# Fitting a minibinder to a mixed surface on GDP-mannose pyrophosphatase

A protein surface that mixes hydrophobic and charged side chains poses a double problem: a binder must cover the nonpolar groups without depriving the polar ones of partners. Here a 63-residue helical minibinder faces such a site on GDP-mannose pyrophosphatase from Acidobacteriota. All structures and binding effects are computed estimates, untested by experiment.

Target sequence: MKHLIRRKLLLDTALFQVTDNHIIDGHGEDVHRLLVETTGATCVVALDGKRRILLVSQYRFPARSVIWELPAGKVDAGETPLQAAKRELTEETGYRARTWKKLAAFYTSPGFLGEKMNLFLATGLTPGDRHPGEGEEHMESRWFTQTQVVDQIRKGVINDAKTIIGIYFLRHLIPRL

Starting binder: NDDYEKVLKFLEEVANRSDGDDDDDYVAVAFTVYVLFVDEYGDEIDDEQYEEMARFLERIAER

Backbone model:
């Protein structure tokens, strides 16, 4: 059992807060828990007519590498998770999709991060113009076969958590669709 | 712009912390703060601002 004793705000931005939380745990021990408190996020498994998966490349400084990931982004104020998913798909890849289905929601790293990831399936894709942000100028999108993605996950090359989770949902839930 | 200065100050404070009991937690949080901020506002940040944040993150990573 945990009891919050004190919450100290370390950083307050429009997008997230960092708090230091002084807690008494179930054994009576004093602990401090740093949390990054943020709104929800969304990611998209986008399939074409050949059931290939659309991924985007993104440089991730904590990994010091370019990682292939599902299109993803934050849910902005006033958006539903679905509205955010549609926006992020188009911004990052230029594609629109005719059909959308929510597959899951999960916490990405609940030990310190309040981010809840909303996972969607998108089909019936049509291309359009990409509108990347400045930090996304070198982001590119690419179609992968499902076999290619699974091989890259097994090799540890695709190592982003939301991407691995989305692919596993696709392969275990969507064969019946 | 106002959130950039807040984020930079936070990263600086983490980089300048004395060695302490919770350094690993602060490192994880600092990188997460950077990623969240850059994901949303990366197109509003110039190269110098990116470099300022990177200098603190490198010091943080060395801890």
């Amino acid at each position: 059992m945990k009891h919050l004793i004190r919450r100290k705000l370390l950083l307050d931005t429009a997008l997230f807060q960092v708090t230091d939380n002084h807690i008494i745990d179930g054994h009576g021990e004093d602990v401090h828990r740093l949390l990054v408190e943020t709104t929800g996020a969304t990611c998209v498994v986008a399939l074409d007519g050949k059931r290939r998966i659309l991924l985007v490349s993104q440089y991730r400084f904590p990994a010091r590498s370019v990682i292939w990931e599902l299109p993803a982004g934050k849910v902005d104020a006033g958006e539903t998770p679905l509205q955010a998913a549609k926006r992020e798909l188009t911004e990052e890849t230029g594609y629109r999709a005719r059909t959308w289905k929510k597959l899951a929601a999960f916490y990405t790293s609940p030990g310190f991060l309040g981010e809840k990831m909303n996972l969607f399936l998108a089909t019936g894709l049509t291309p359009g113009d990409r509108h990347p942000g400045e930090g996304e100028e070198h982001m590119e999108s690419r179609w992968f076969t499902q076999t290619q993605v699974v091989d890259q996950i097994r090799k540890g090359v695709i190592n982003d958590a939301k991407t691995i989770i989305g692919i596993y949902f696709l392969r275990h839930l969507i064969p019946r669709l | 712009n106002d959130d950039y200065e807040k984020v930079l100050k936070f990263l600086e404070e983490v980089a300048n912390r004395s060695d302490g009991d919770d350094d690993d937690d602060y490192v994880a949080v600092a990188f997460t703060v950077y990623v969240l901020f850059v994901d949303e506002y990366g197109d509003e940040i110039d190269d110098e601002q990116y470099e300022e944040m990177a200098r603190f993150l490198e010091r943080i990573a060395e801890r």

The binder's first helix lies against target residues 10–14 and Val18, while its second runs across target Phe16, Leu34 and Val36 toward Arg60 and Phe61. Each round alters the reference, meaning the best design so far. Substituted residues always belong to the binder.

## Round 1: tyrosine in place of Lys6, tryptophan in place of Phe10, leucine in place of Phe37, arginine in place of Glu40

The predicted effect of these substitutions on binding is strongly detrimental, and no reliable complex emerges. In the reference, Lys6 hydrogen-bonds to the backbone of target Asp12, Phe10 covers target Leu10, Leu11 and Val18, and Phe37 and Glu40 meet target Phe16 and Leu15, respectively. Any of the four changes could be responsible.

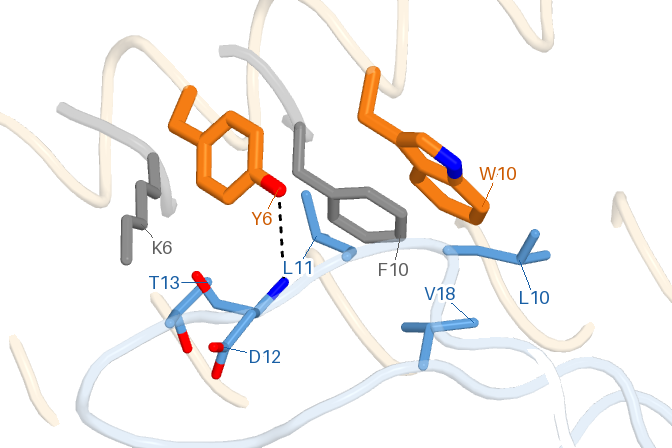
Tryptophan in place of Phe10 and tyrosine in place of Lys6 near target Leu10, Leu11, Asp12 and Val18, with old side chains gray, new ones orange and target residues blue. Dashes in these pictures mark polar contacts in a single prediction; the text goes by what most predictions agree on, which may be fewer bonds.

## Round 2: leucine in place of Val38

Built from the reference, the leucine variant is predicted to be a much weaker binder, with no dependable placement. Val38, in the second helix, has no lasting contact with the target, so contacts do not explain the loss.

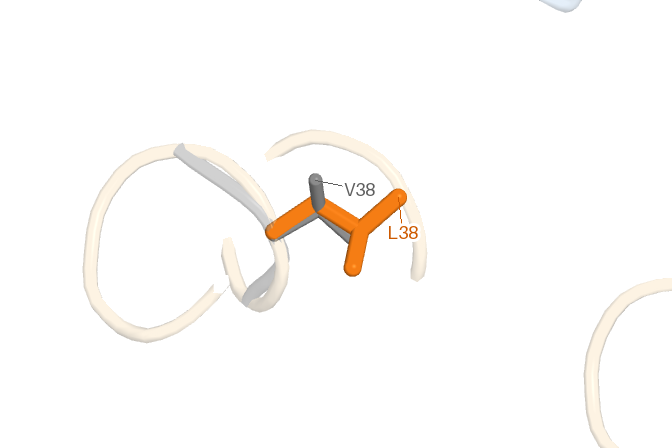
Leucine in place of Val38, overlaid on the earlier pose, with no target residue close enough to draw.

## Round 3: methionine in place of Phe10

By the model's reckoning, the methionine variant binds far more weakly than the reference, and its position is uncertain. Methionine is hydrophobic but flexible, which suggests that target Leu10, Leu11 and Val18 suit the broad, rigid phenyl ring better.

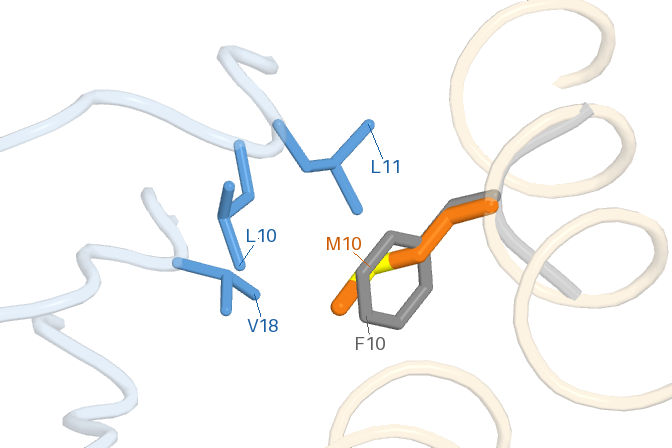
Methionine in place of Phe10, overlaid on the earlier pose beside target Leu10, Leu11 and Val18.

## Round 4: methionine in place of Asp3, glutamine in place of Val7, phenylalanine in place of Leu57

The computed effect is highly unfavorable, leaving the binding geometry unresolved. Asp3 rests on target Thr13 and hydrogen-bonds to the backbone of target Ala14, a bond methionine's side chain cannot reproduce. Val7 grazes target Leu11, Thr13 and Phe16, and third-helix Leu57 grazes target Phe61. Their separate contributions are unknown.

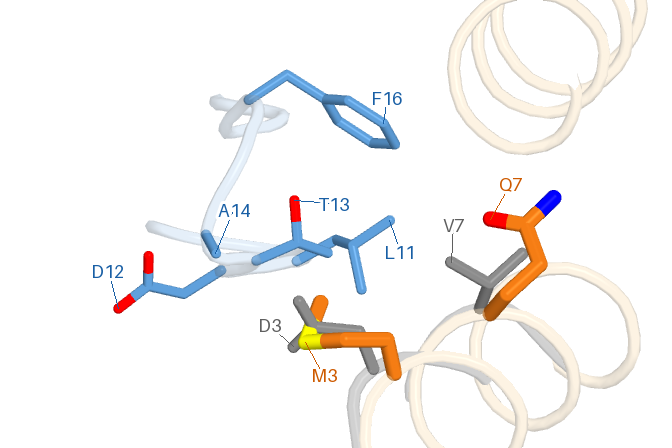
Methionine in place of Asp3 and glutamine in place of Val7, overlaid on the earlier pose near target Leu11, Thr13, Ala14 and Phe16.

## Round 5: aspartate in place of Val35

The aspartate variant is predicted to be a much stronger binder and becomes the reference. Old and new side chains both lie against target Pro62, so packing does not explain the gain. Attraction between the new carboxylate and nearby target Arg60 is plausible, although this model shows no salt bridge between them.

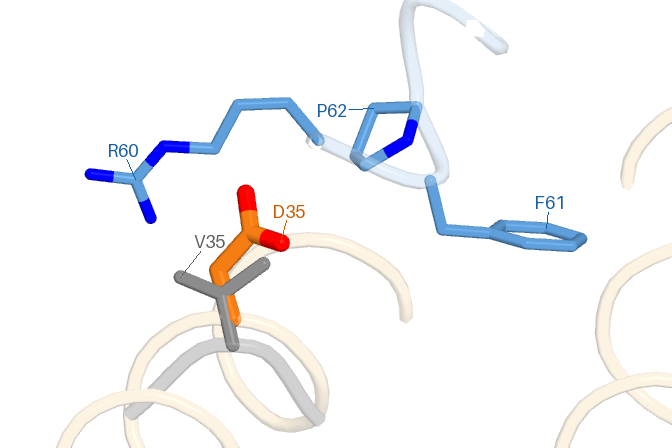
Aspartate in place of Val35 beside target Arg60, Phe61 and Pro62.

## Round 6: glutamate in place of Asp3, leucine in place of Asp39, glutamate in place of Asp43

The model judges this variant far weaker than the reference. Glu3 preserves the contacts of Asp3, and position 43 stays peripheral. Leu39, however, forfeits a hydrogen bond to target Gln58 and a salt bridge to target Arg60, making it the likeliest cause. Binder Phe31 also leaves target Phe61 and Pro62, and binder Phe10 leaves target Leu10, although binder Tyr50 reaches target Phe61.

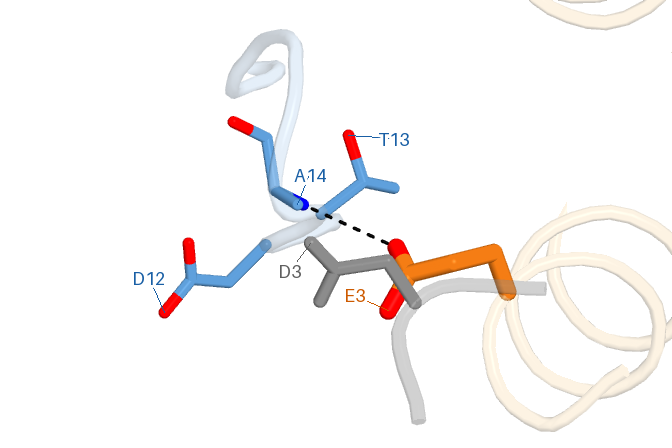
Glutamate in place of Asp3 beside target Asp12, Thr13 and Ala14.

## Round 7: leucine in place of Asp3, lysine in place of Val33, isoleucine in place of Asp35

The modeled effect is severely detrimental, with no trustworthy arrangement of the partners. Lysine brings charge to where Val33 meets nonpolar target Leu11 and Phe16. The other substitutions remove carboxylates near target Ala14 and Arg60, so each of the three could hurt.

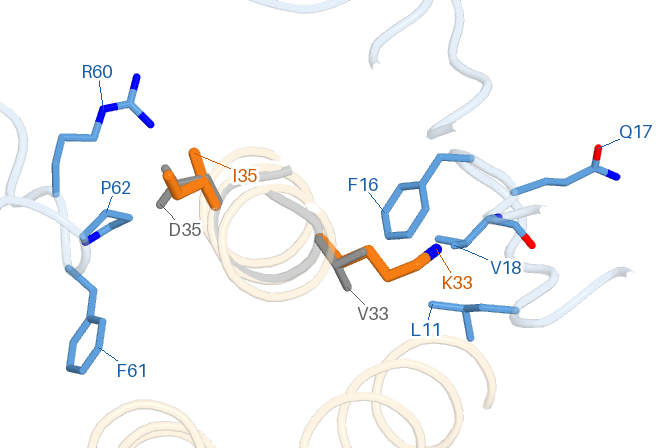
Isoleucine in place of Asp35 and lysine in place of Val33, overlaid on the earlier pose near target Leu11, Phe16, Arg60 and Pro62.

## Round 8: proline in place of Ser18, tryptophan in place of Tyr26, arginine in place of Tyr50

This variant is expected to be the stronger binder and replaces the reference. Trp26 covers target Leu10 and Leu34 as tyrosine does, perhaps more fully with its larger ring. Neither loop position 18 nor third-helix position 50 engages the target consistently, before or after. Binder Asp35 now forms a salt bridge with target Arg60, while binder Asp25 loosens from target Leu34. No substitution can be credited individually.

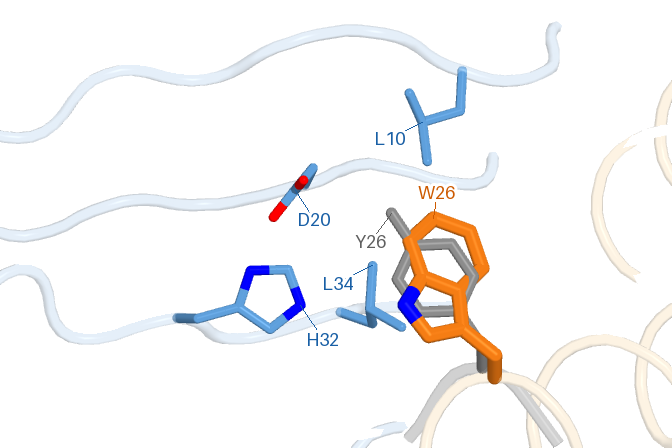
Tryptophan in place of Tyr26 among target Leu10, Asp20, His32 and Leu34.

## Round 9: alanine in place of Val29, threonine in place of Val33, arginine in place of Asp39, isoleucine in place of Leu57

By the model's estimate, this variant binds much more weakly than the reference. Ala29 scarcely reaches target Val18, Leu34 and Val36, against which valine packs. Thr33 keeps target Phe16 but trades target Leu11 for Val36, and Ile57 retains target Phe61. Arg39 replaces the bonds to target Gln58 and Arg60 with a positive charge beside that arginine, and binder Glu58 loses its salt bridge to target Arg64. Poorer packing and repulsion probably both contribute.

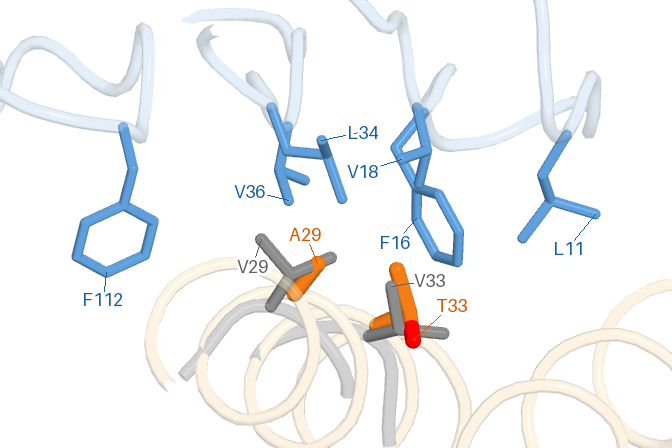
Threonine in place of Val33 and alanine in place of Val29 near target Leu11, Phe16, Val18, Leu34 and Val36.

## Round 10: tyrosine in place of Thr32, lysine in place of Val33, leucine in place of Ala54

The predicted effect is strongly adverse, and the complex is poorly defined. Thr32 fits against target Val36, Phe112 and Leu113, where tyrosine may be too bulky. Lys33 again puts charge at a nonpolar contact, while Leu54 enlarges a residue at the edge of target Phe61.

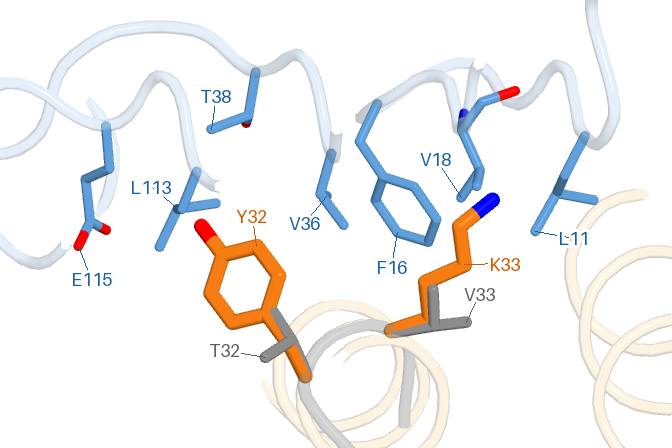
Tyrosine in place of Thr32 and lysine in place of Val33, overlaid on the earlier pose near target Leu11, Phe16, Val36 and Leu113.

## Round 11: glutamate in place of Asp3, methionine in place of Phe10, tyrosine in place of Leu36

This variant is computed to be a far weaker binder, without a convincing docked structure. Met10 is already unfavorable alone and may suffice to explain this. Little can therefore be inferred about Glu3, or about tyrosine where Leu36 meets target Phe16.

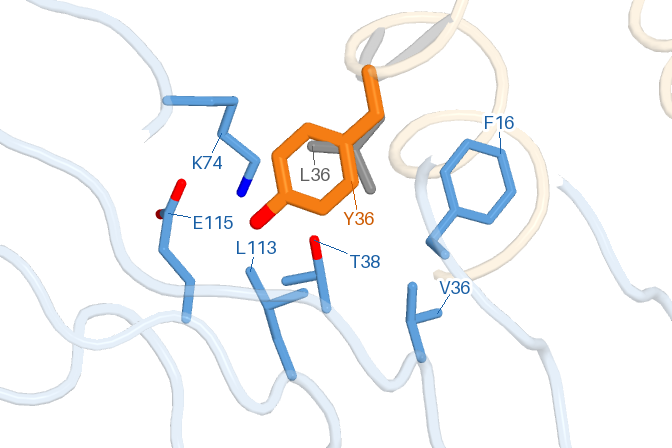
Tyrosine in place of Leu36, overlaid on the earlier pose near target Phe16, Lys74 and Glu115.

## Round 12: alanine in place of Glu13, alanine in place of Asp25, glutamine in place of Leu36, glutamine in place of Glu44

The model rates this variant stronger than the reference, and all four substitutions carry forward. Gln36 keeps leucine's contact with target Phe16, while its amide, both donor and acceptor, hydrogen-bonds to target Lys74 and Glu115. Positions 13 and 44 remain unengaged, position 25 still brushes target Leu34, and binder Thr32 loses target Val36. The new bonds offer a likely explanation, but the removal of three negative charges could also matter.

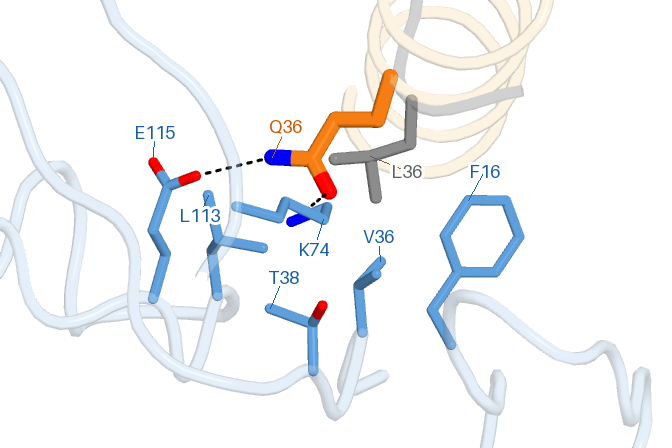
Glutamine in place of Leu36 among target Phe16, Lys74 and Glu115.

## Round 13: serine in place of Asp39

The predicted effect of serine on binding is essentially neutral, so the reference stands. Its hydroxyl hydrogen-bonds to target Gln58 and Arg60, apparently compensating for the lost salt bridge. Alongside the leucine and arginine variants, this suggests that accepting hydrogen bonds matters more here than carrying negative charge.

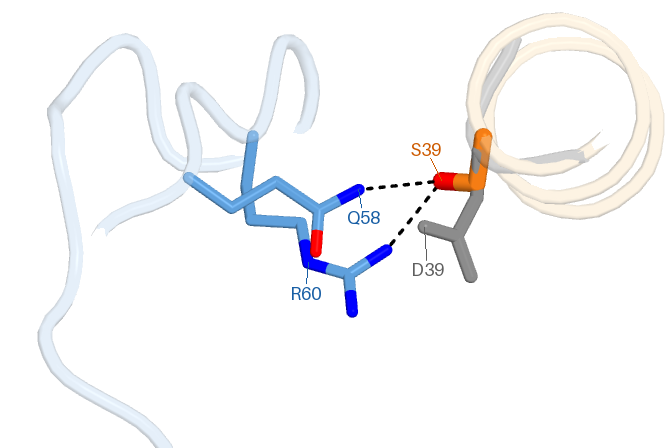
Serine in place of Asp39 beside target Gln58 and Arg60.

## Round 14: methionine in place of Phe37

The methionine variant is modeled as the weaker binder. It still touches target Phe16, but the pairing of aromatic rings is gone. Binder Gln36 loses its bond to target Glu115, binder Thr32 exchanges target Leu113 for Val36, and binder Glu40 meets target Lys74. The ring may help position the second helix.

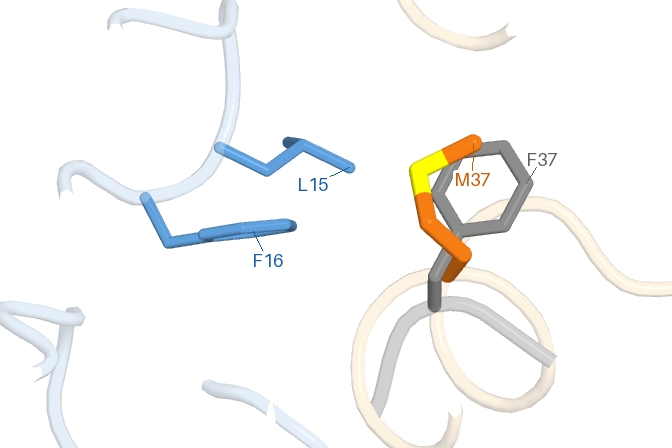
Methionine in place of Phe37 beside target Leu15 and Phe16.

## Round 15: arginine in place of Glu40, phenylalanine in place of Leu57, arginine in place of Glu58

By the model's reckoning, this variant is far weaker than the reference and cannot be reliably placed. Glu40 lies against target Leu15 near acidic target Asp76 and Glu88, so arginine might seem suitable, though target Lys74 is also close. Simultaneous changes at positions 57 and 58, beside target Phe61, obscure its effect.

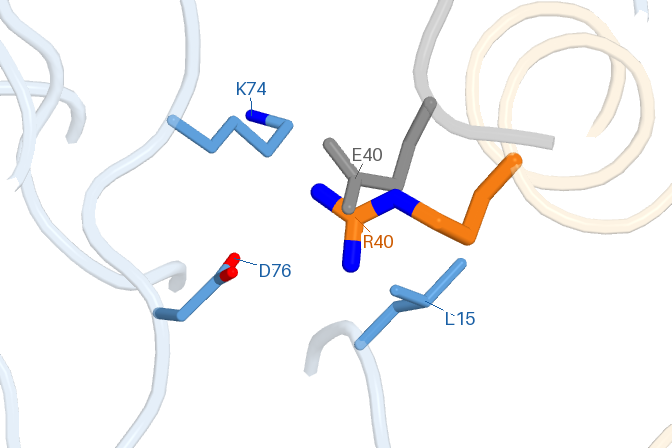
Arginine in place of Glu40, overlaid on the earlier pose near target Leu15, Lys74 and Asp76.

## Round 16: valine in place of Phe10, lysine in place of Asp43, serine in place of Arg50

The computed effect is heavily detrimental, and the binding mode is uncertain. Asp43 only skims target Glu137, and Arg50 has no persistent partner. Suspicion falls on valine, probably too small to span target Leu10, Leu11 and Val18.

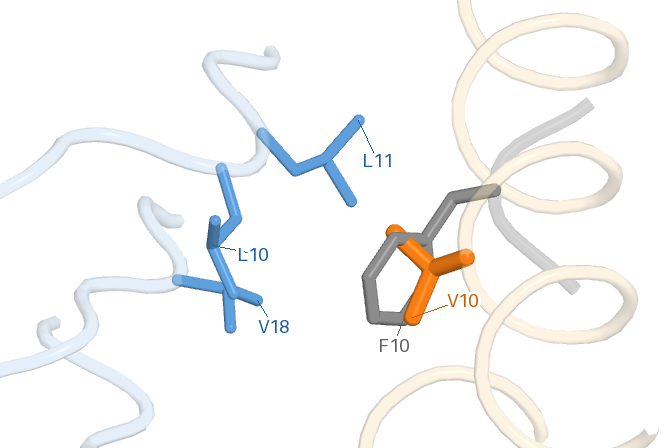
Valine in place of Phe10, overlaid on the earlier pose beside target Leu10, Leu11 and Val18.

## The resulting design

The best design is that of round 12, which also carries the substitutions of rounds 5 and 8. It is predicted to bind far better than the starting binder, through a confidently modeled interface.

Final binder: NDDYEKVLKFLEAVANRPDGDDDDAWVAVAFTVYDQFVDEYGDQIDDEQREEMARFLERIAER

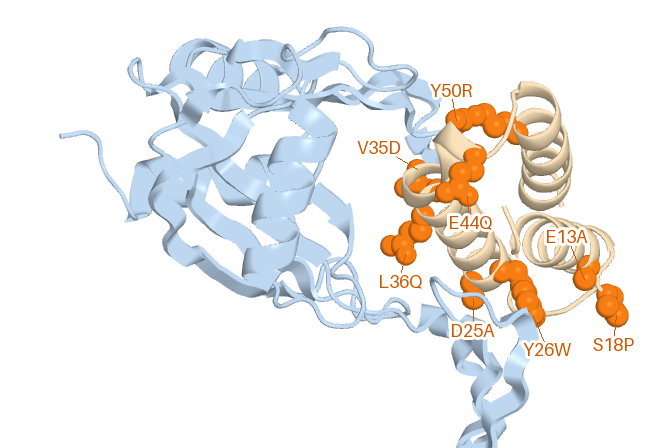
The final complex, with the target pale blue, the binder pale orange and side chains that differ from the start as orange spheres.

## What this target asks of a binder

The predictions favor a hydrophobic center with aromatic anchors: binder Phe10 on target Leu10, Leu11 and Val18, and binder Phe37 on target Phe16. Methionine serves less well at either position. The preferred design fills out this surface with Trp26, Val29 and Val33 and a compact Thr32, while its Phe31, Tyr34, Ala54 and Leu57 surround target Phe61.

At the margins, the models favor matched polar groups: aspartate at 35 near target Arg60, aspartate or serine at 39 for target Gln58 and Arg60, and probably glutamine at 36 for target Lys74 and Glu115. Binder Asp3 and Lys6 hydrogen-bond to the target backbone.

The predictions argue against leucine at 38, despite its distance from the target. More tentatively, since these changes come only in combinations, they discourage charge at 33, a smaller residue at 29, bulk at 32, and leucine or arginine at 39.